The binder covers a patch of acylphosphatase, from a Clostridiaceae bacterium, where a glycine-rich loop runs into a helix bearing an arginine and several aromatic rings. A second loop adds a phenylalanine nearby.

Target: MVRDFFIIKGYVQGVGFRYFVSYTAKLYDLTGWIKNCDDGSVQMEAQGKKDSLEEFINKIKIGNGFCEIEDIFINEIKPVKNERNFKIIY

Starting nanobody: QVQLQESGGGLVQAGGSLRLSCAASGSVKELIVAGWYRQAPGKQRELVAHSEPDGLTNYADSVKGRFTISRDNAKNTVYLQMNSLKPEDTAVYYCNAGILGRDGLFQPYWGQGTQVTVSS

Predicted starting complex, target first:
């Protein structure tokens, strides 16, 4: 199990990005959370099998057609126990 | 298989109104997010309006107060009411939707576009 923390910058709010990411994470059996931040960025944590997380990262970099990712910062963090869903938080 | 069909475009005089519709059909379990984009000749496609499940909407500054996005989830349809139209609103308008298919996959879809022409 690997867990990553993401800061995603660009034109990524108000274009359905969090919903695209949330459903994609569920497709790859990832758990975690995603939120819009006041500075216009999106932050998230995602946890799962290493190969699934790598595929997920590649999928979200392609985006939903009109989001524009300018930068994506990824840091590995300590996995959590007993997380069972991927949630949009506020 | 999922398809998006736009309708409601056409020619209208400045100050007039149009209502665009975008209906999703096929193997649709749920329409999750939807929006309208437009592209004028020689310009990049731009967001016009976007709707998320919690009622959150996002509008381009150029259309705020004149355009209203709405949706009818029972019909898997999203609408754009366009009032006080200006010649600069002339463009091809595209529907974009994030749809959960009956296969369990969430994917983006685009319509083929509908022309809106606003004459002065």
């Amino acid at each position: 199990m690997v867990r990553d923390f993401f800061i995603i910058k660009g034109y990524v709010q108000g274009v359905g990005f969090r919903y695209f990411v949330s459903y994609t994470a569920k497709l790859y059996d990832l758990t975690g959370w995603i939120k819009n931040c006041d500075d216009g960025s999106v932050q998230m944590e995602a946890q799962g099998k290493k190969d699934s997380l790598e595929e997920f990262i590649n999928k979200i970099k392609i985006g939903n057609g009109f989001c524009e990712i300018e930068d994506i910062f990824i840091n590995e963090i300590k996995p959590v126990k007993n997380e069972r869903n991927f949630k949009i938080i506020y | 298989q999922v398809q998006l069909q736009e309708s409601g475009g056409g020619l209208v005089q400045a100050g007039g109104s149009l209502r665009l519709s975008c209906a999703a059909s096929g193997s649709v379990k749920e329409l999750i997010v939807a929006g309208w984009y437009r592209q004028a000749p020689g310009k990049q496609r731009e967001l016009v309006a976007h709707s998320e499940p919690d009622g959150l909407t996002n509008y381009a500054d150029s259309v705020k107060g004149r355009f209203t996005i709405s949706r009818d989830n029972a019909k898997n349809t999203v609408y754009l009411q366009m009032n006080s139209l200006k010649p600069e609103d002339t463009a091809v308008y595209y529907c974009n939707a994030g749809i959960l298919g009956r296969d369990g996959l969430f994917q983006p879809y685009w319509g083929q576009g509908t022309q809106v022409t606003v004459s002065s």

Numbering runs sequentially along each chain, without an antibody scheme, and replacements are always in the binder. All structures and binding effects here are computed, not measured in a laboratory.

## Candidate 1

Q: Can the Pro108Ala variant out-bind the starting design?

A: No, a tie is predicted. In CDR3, alanine keeps proline's contact with target Asn64 and adds Phe66, so the proline ring seems dispensable. The starting design remains the running best.

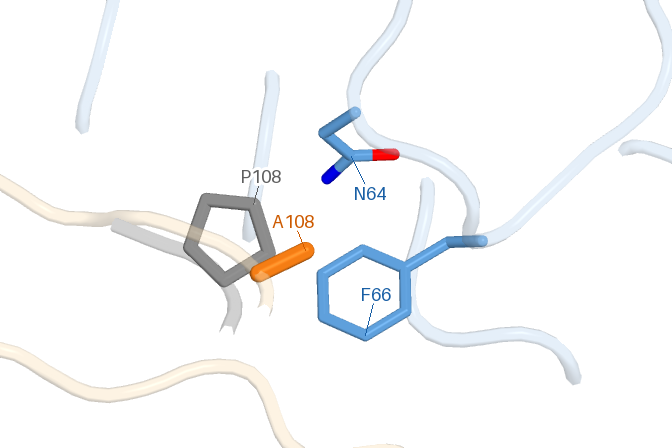
Pro108Ala beside target Asn64 and Phe66, with the old side chain gray, the new one orange and target residues blue. Throughout, dashed lines are the polar contacts of just the one model drawn; only those that persist from model to model count as bonds in the text.

## Candidate 2

Q: Does Glu52Ser improve binding, or is it a liability?

A: It's a severe predicted liability. This CDR2 glutamate forms a salt bridge with target Arg18 and rests against Tyr19. Short, neutral serine probably cannot substitute, and no reliable complex emerges.

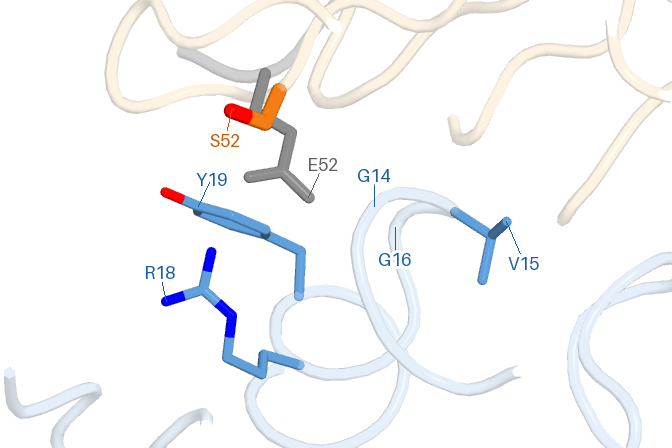
Glu52Ser overlaid on the earlier pose, near target Arg18 and Tyr19.

## Candidate 3

Q: Does Pro53His/Asn58Ile/Phe106Met retain, exceed or fall short of the running best's binding?

A: It falls short in the prediction. Binder Pro53 lay against target Tyr19, Asn58 grazed the glycine-rich loop, and Phe106 met Tyr19, Phe20 and Tyr23. Losing that aromatic packing may hurt, but the new pose is uncertain and no replacement is isolated.

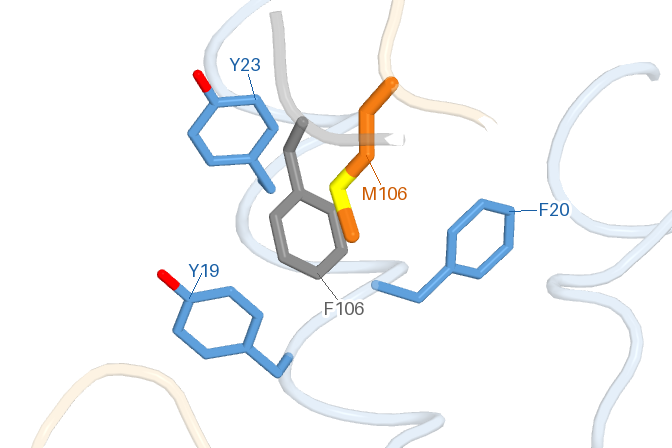
Phe106Met beside target Tyr19, Phe20 and Tyr23.

## Candidate 4

Q: Can Glu52Phe out-bind the running best?

A: No, it is predicted to fall far short, with no dependable pose. Phenylalanine offers bulk but no charge for target Arg18. Together with serine, this suggests the acid itself matters.

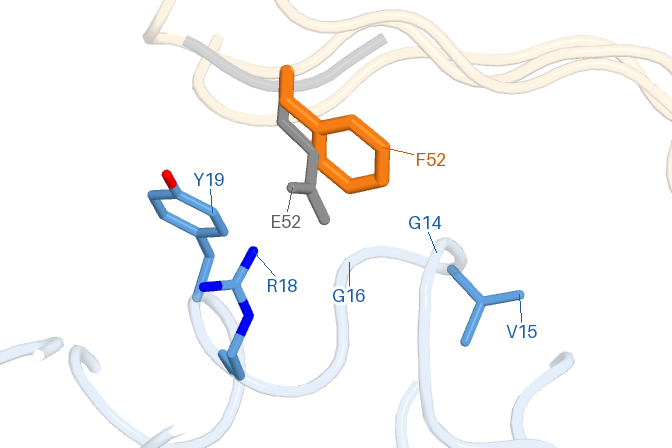
Glu52Phe overlaid on the earlier pose, near target Arg18 and Tyr19.

## Candidate 5

Q: Does Pro53Lys help binding or hinder it?

A: It greatly improves predicted binding and becomes the running best. Lysine lies against target Tyr19, as proline did, but its neighbors shift. Binder Val33 trades Tyr19 for target Val15, binder Phe106 leaves Tyr19, and binder Glu52 gains packing on target Gly16 and a hydrogen bond to Val15's backbone. Removing proline's constraint may let CDR2 settle against the target loop.

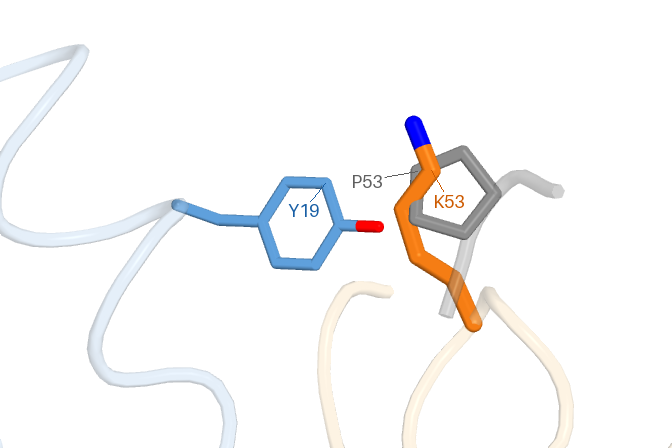
Pro53Lys beside target Tyr19.

## Candidate 6

Q: How does Asp54Glu/Leu56Lys/Leu105Lys compare with the running best?

A: Its predicted binding is far weaker. Glu54 keeps aspartate's hydrogen bonds to target Tyr19 and Tyr90 but loses the Arg18 salt bridge. Lys56 still meets target Gly14, while Lys105 only brushes target Leu27, where leucine packed. Either loss could contribute.

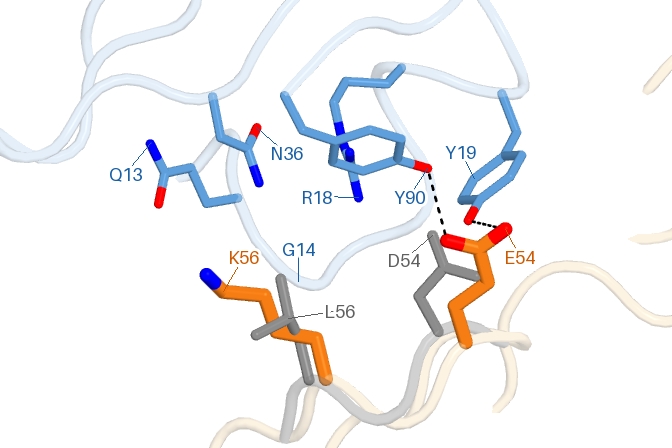
Asp54Glu and Leu56Lys near target Gly14, Arg18, Tyr19 and Tyr90.

## Candidate 7

Q: Can Glu52Arg/Leu56Arg/Gly98Ser beat the running best?

A: No, it lands far behind in the prediction, without a trustworthy pose. Binder Leu56 rested on target Gly14, and Gly98 skimmed Phe66. Reversing Glu52's charge beside target Arg18 is a likely culprit, though three things change at once.

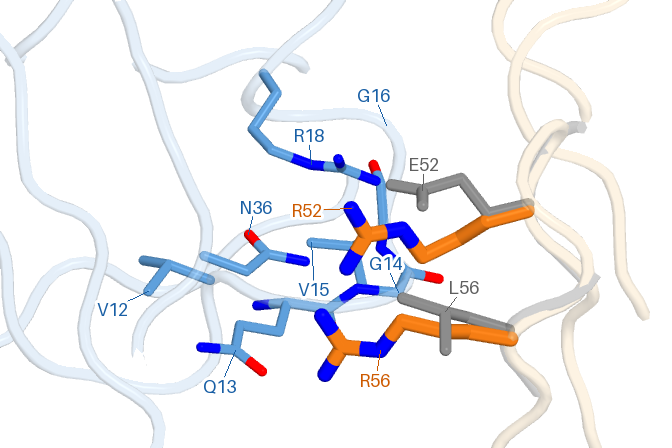
Glu52Arg and Leu56Arg overlaid on the earlier pose, near target Gly14 and Arg18.

## Candidate 8

Q: Is Asp54Gln/Gly104Leu/Pro108Asp an improvement or a liability?

A: A large liability is predicted. Neutral Gln54 touches target Tyr19 and Tyr90 but gives up aspartate's hydrogen bonds and salt bridge. Position 104 shifts from grazing target Tyr23 to grazing Leu27, and Asp108 sets a charge against the nonpolar ring of target Phe66. The blame may be shared.

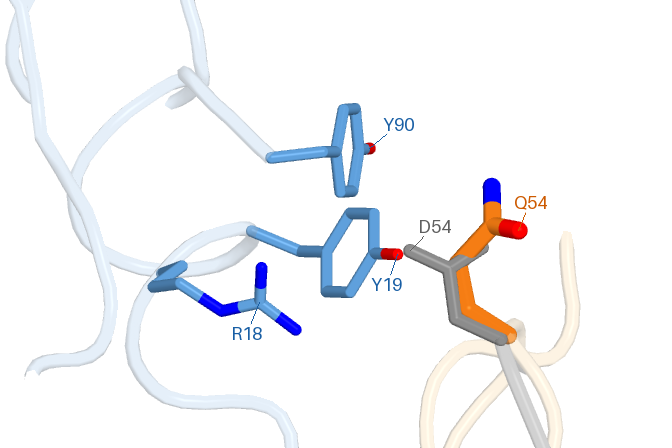
Asp54Gln beside target Arg18, Tyr19 and Tyr90.

## Candidate 9

Q: Does Val33Leu/Asn58Arg/Pro108Ile retain, exceed or fall short of the running best's binding?

A: It falls far short in the model. Arg58 adds contacts with target Tyr11 and Gly14, but Leu33 loses target Val15 and Phe66, and Ile108 hardly reaches Phe66. Binder Glu52 also loses its bond to target Val15's backbone. The larger side chains may unseat the binder.

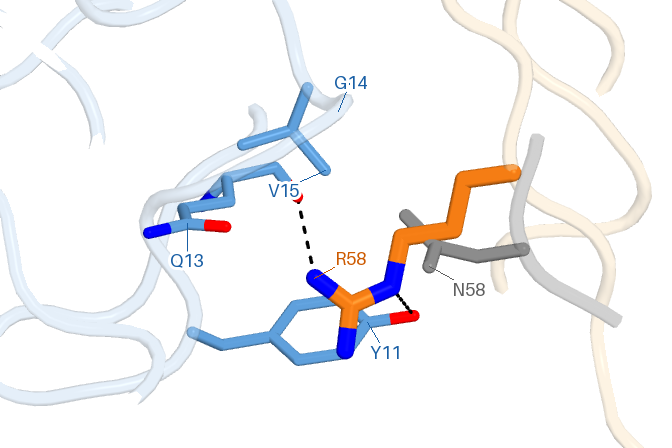
Asn58Arg beside target Tyr11, Gln13, Gly14 and Val15.

## Candidate 10

Q: Can Ala97Tyr/Gly101Thr/Pro108Val out-bind the running best?

A: Yes, it is predicted to, and all three CDR3 replacements carry forward. Val108 packs against target Phe66 as proline did, and binder His50 now joins it. Position 97 still only skims that ring, and position 101 has no stable target contact, so the contacts explain little of the gain.

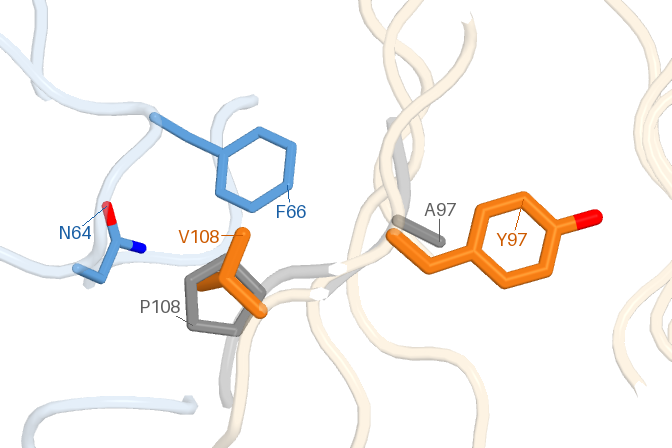
Pro108Val and Ala97Tyr near target Asn64 and Phe66.

## Candidate 11

Q: Does Gln107Ala improve binding, or is it a liability?

A: Neither; it's predicted to be about neutral. Neither side chain makes lasting contact with the target, and the running best keeps glutamine.

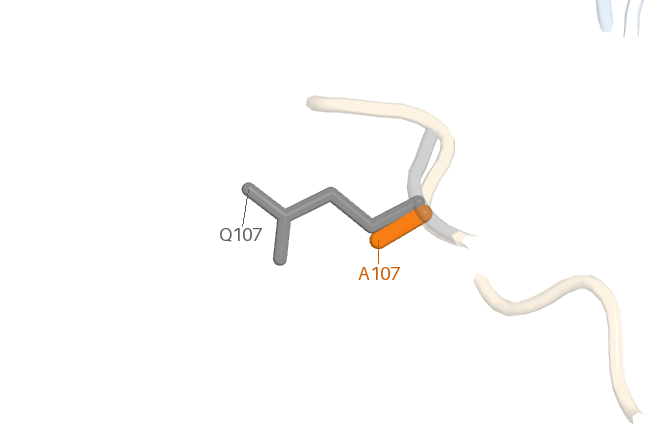
Gln107Ala, with no target residue close enough to draw.

## Candidate 12

Q: Where does Ala34Met/His50Asp/Glu52Ser stand against the running best?

A: Far below it in predicted binding, with no credible pose. Binder Ala34 just brushed target Phe66, while His50 hydrogen-bonded to Tyr11 and packed against Val15 and Phe66. Glu52Ser was already damaging alone, so the other replacements are hard to judge.

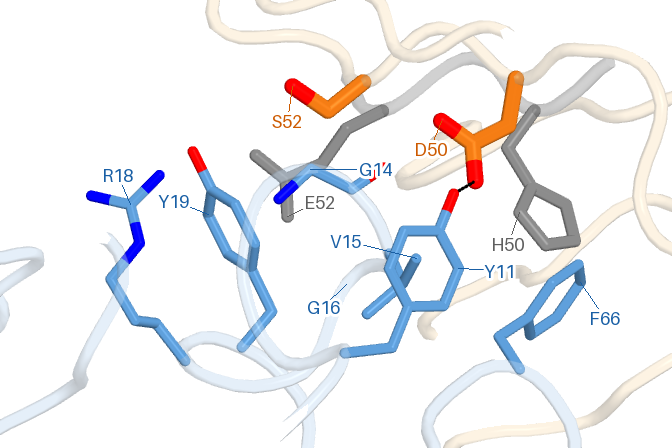
Glu52Ser and His50Asp near target Tyr11, Val15, Arg18 and Phe66.

## Candidate 13

Q: Can Tyr97Ala outdo the running best?

A: No, predicted binding weakens. This reversal shows that Tyr97 contributes to the running best. Both residues scarcely touch target Phe66, so tyrosine may act indirectly, perhaps by supporting CDR3's shape.

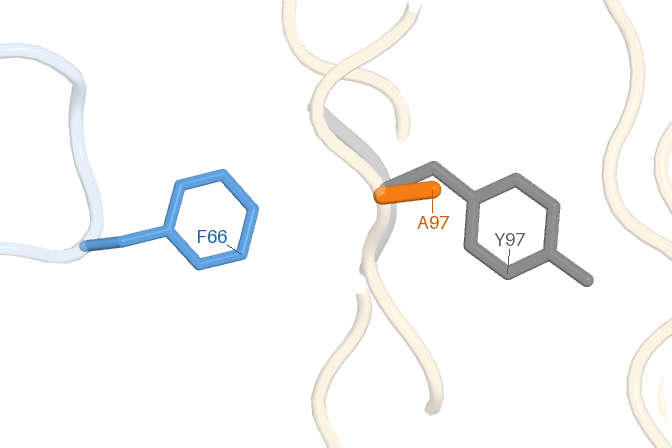
Tyr97Ala near target Phe66.

## Candidate 14

Q: Does Gly35Asn help binding or hinder it?

A: It hinders predicted binding badly, and the pose becomes uncertain. This CDR1 glycine sits just at the edge of target Phe66, where there may be no room for a side chain.

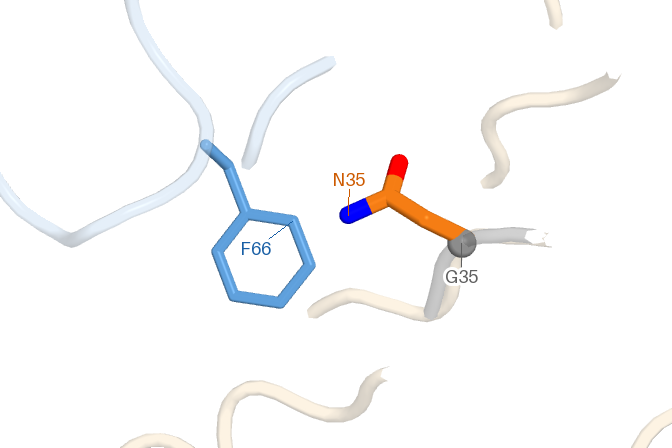
Gly35Asn overlaid on the earlier pose, near target Phe66.

## Candidate 15

Q: Does Val33Pro retain, exceed or fall short of the running best's binding?

A: It is predicted to fall far short, without a convincing pose. Valine fits against target Val15, Gly16 and Phe66. Proline changes that shape and removes a backbone hydrogen-bond donor, possibly distorting CDR1.

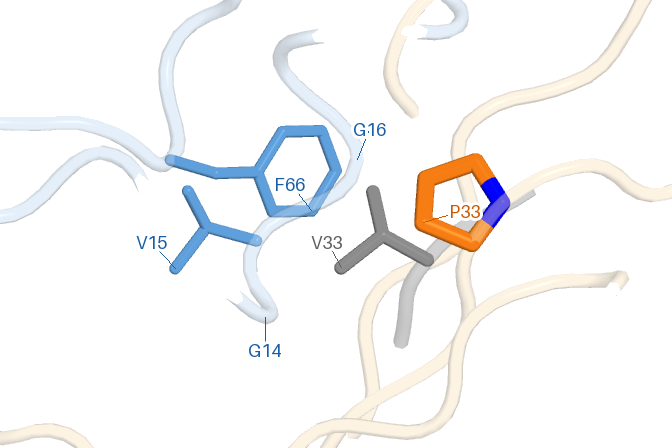
Val33Pro near target Val15, Gly16 and Phe66.

## Candidate 16

Q: Can Leu56Tyr out-bind the running best?

A: No, it is expected to bind less well. Both side chains rest on target Gly14, so the contacts leave the loss unexplained.

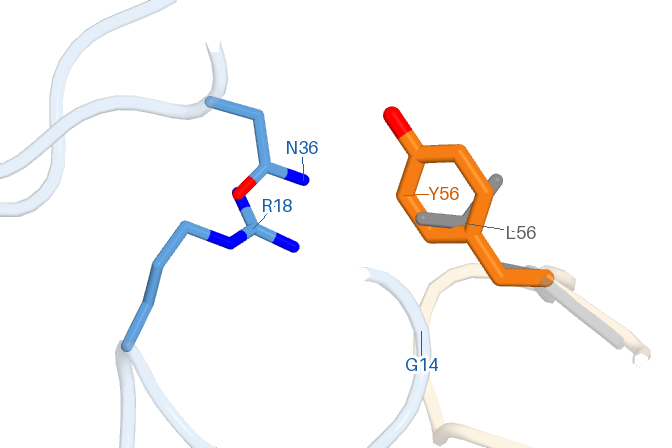
Leu56Tyr near target Gly14, Arg18 and Asn36.

## Candidate 17

Q: Is Lys53Pro/Tyr97Ala/Val108Ala an improvement or a liability?

A: It's a major predicted liability. The three positions keep their target partners, but binder Val33 slips from target Val15 back to Tyr19, and binder Leu47 and His50 lose contacts with target Tyr11. This fits the earlier single replacements favoring Lys53 and Tyr97.

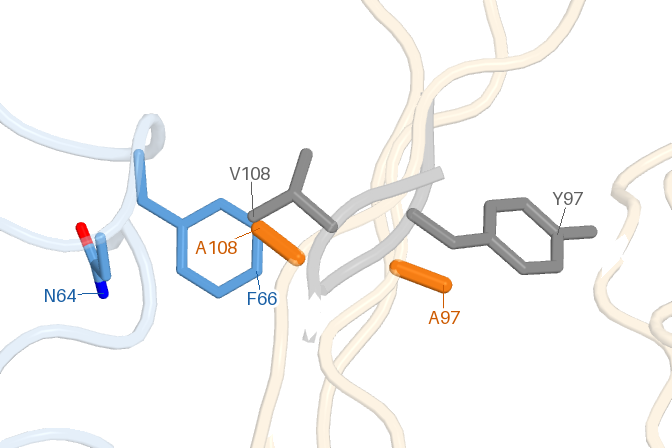
Val108Ala and Tyr97Ala near target Asn64 and Phe66.

## Candidate 18

Q: How does Gly35Arg compare with the running best?

A: Its predicted binding is much weaker. Arginine packs against target Phe66, which glycine only grazed, but binder Val33 loses target Gly16, Leu47 leaves target Tyr11, and His50 loses its hydrogen bond there. As with asparagine, crowding is a plausible cause.

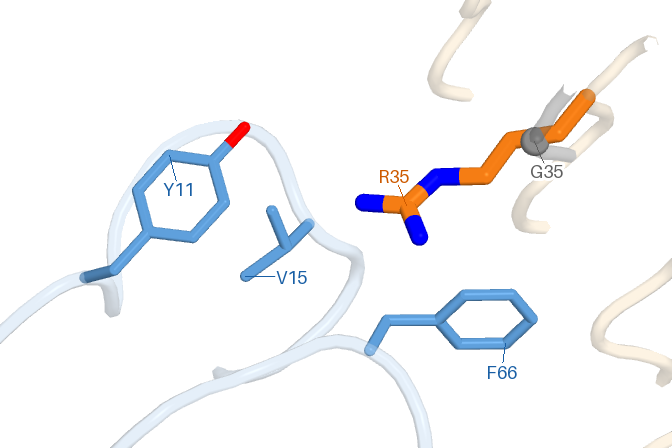
Gly35Arg near target Tyr11, Val15 and Phe66.

## What the target wants

The best design overall is candidate 10, carrying Pro53Lys/Ala97Tyr/Gly101Thr/Pro108Val. It has a confidently modelled interface and far better predicted binding than the start.

Final nanobody: QVQLQESGGGLVQAGGSLRLSCAASGSVKELIVAGWYRQAPGKQRELVAHSEKDGLTNYADSVKGRFTISRDNAKNTVYLQMNSLKPEDTAVYYCNYGILTRDGLFQVYWGQGTQVTVSS

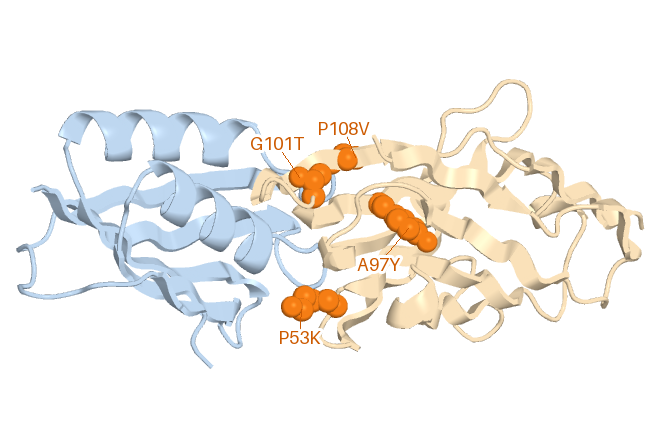
The final complex, with the target pale blue, the binder pale orange and side chains that differ from the start as orange spheres.

The predictions favor a binder anchored by Glu52, whose acid pairs with target Arg18 as it hydrogen-bonds to the backbone of Val15 and Gly16. Binder Asp54 also pairs with Arg18, while His50 and Asn58 hydrogen-bond to target Tyr11, though none of these three was replaced alone.

Around that polar center, the model favors compact nonpolar packing: binder Val33 against target Val15 and Phe66, Leu56 against Gly14, and a small side chain at 108 against Phe66. Binder Ile32, Leu100 and Phe106 cover the target helix's aromatic rings. Lysine is preferred to proline at binder position 53, and tyrosine to alanine at 97.

The predictions argue against removing the acid at binder position 52, putting proline at 33 or tyrosine at 56, and adding bulk at 35, where even a new contact comes at the expense of existing ones.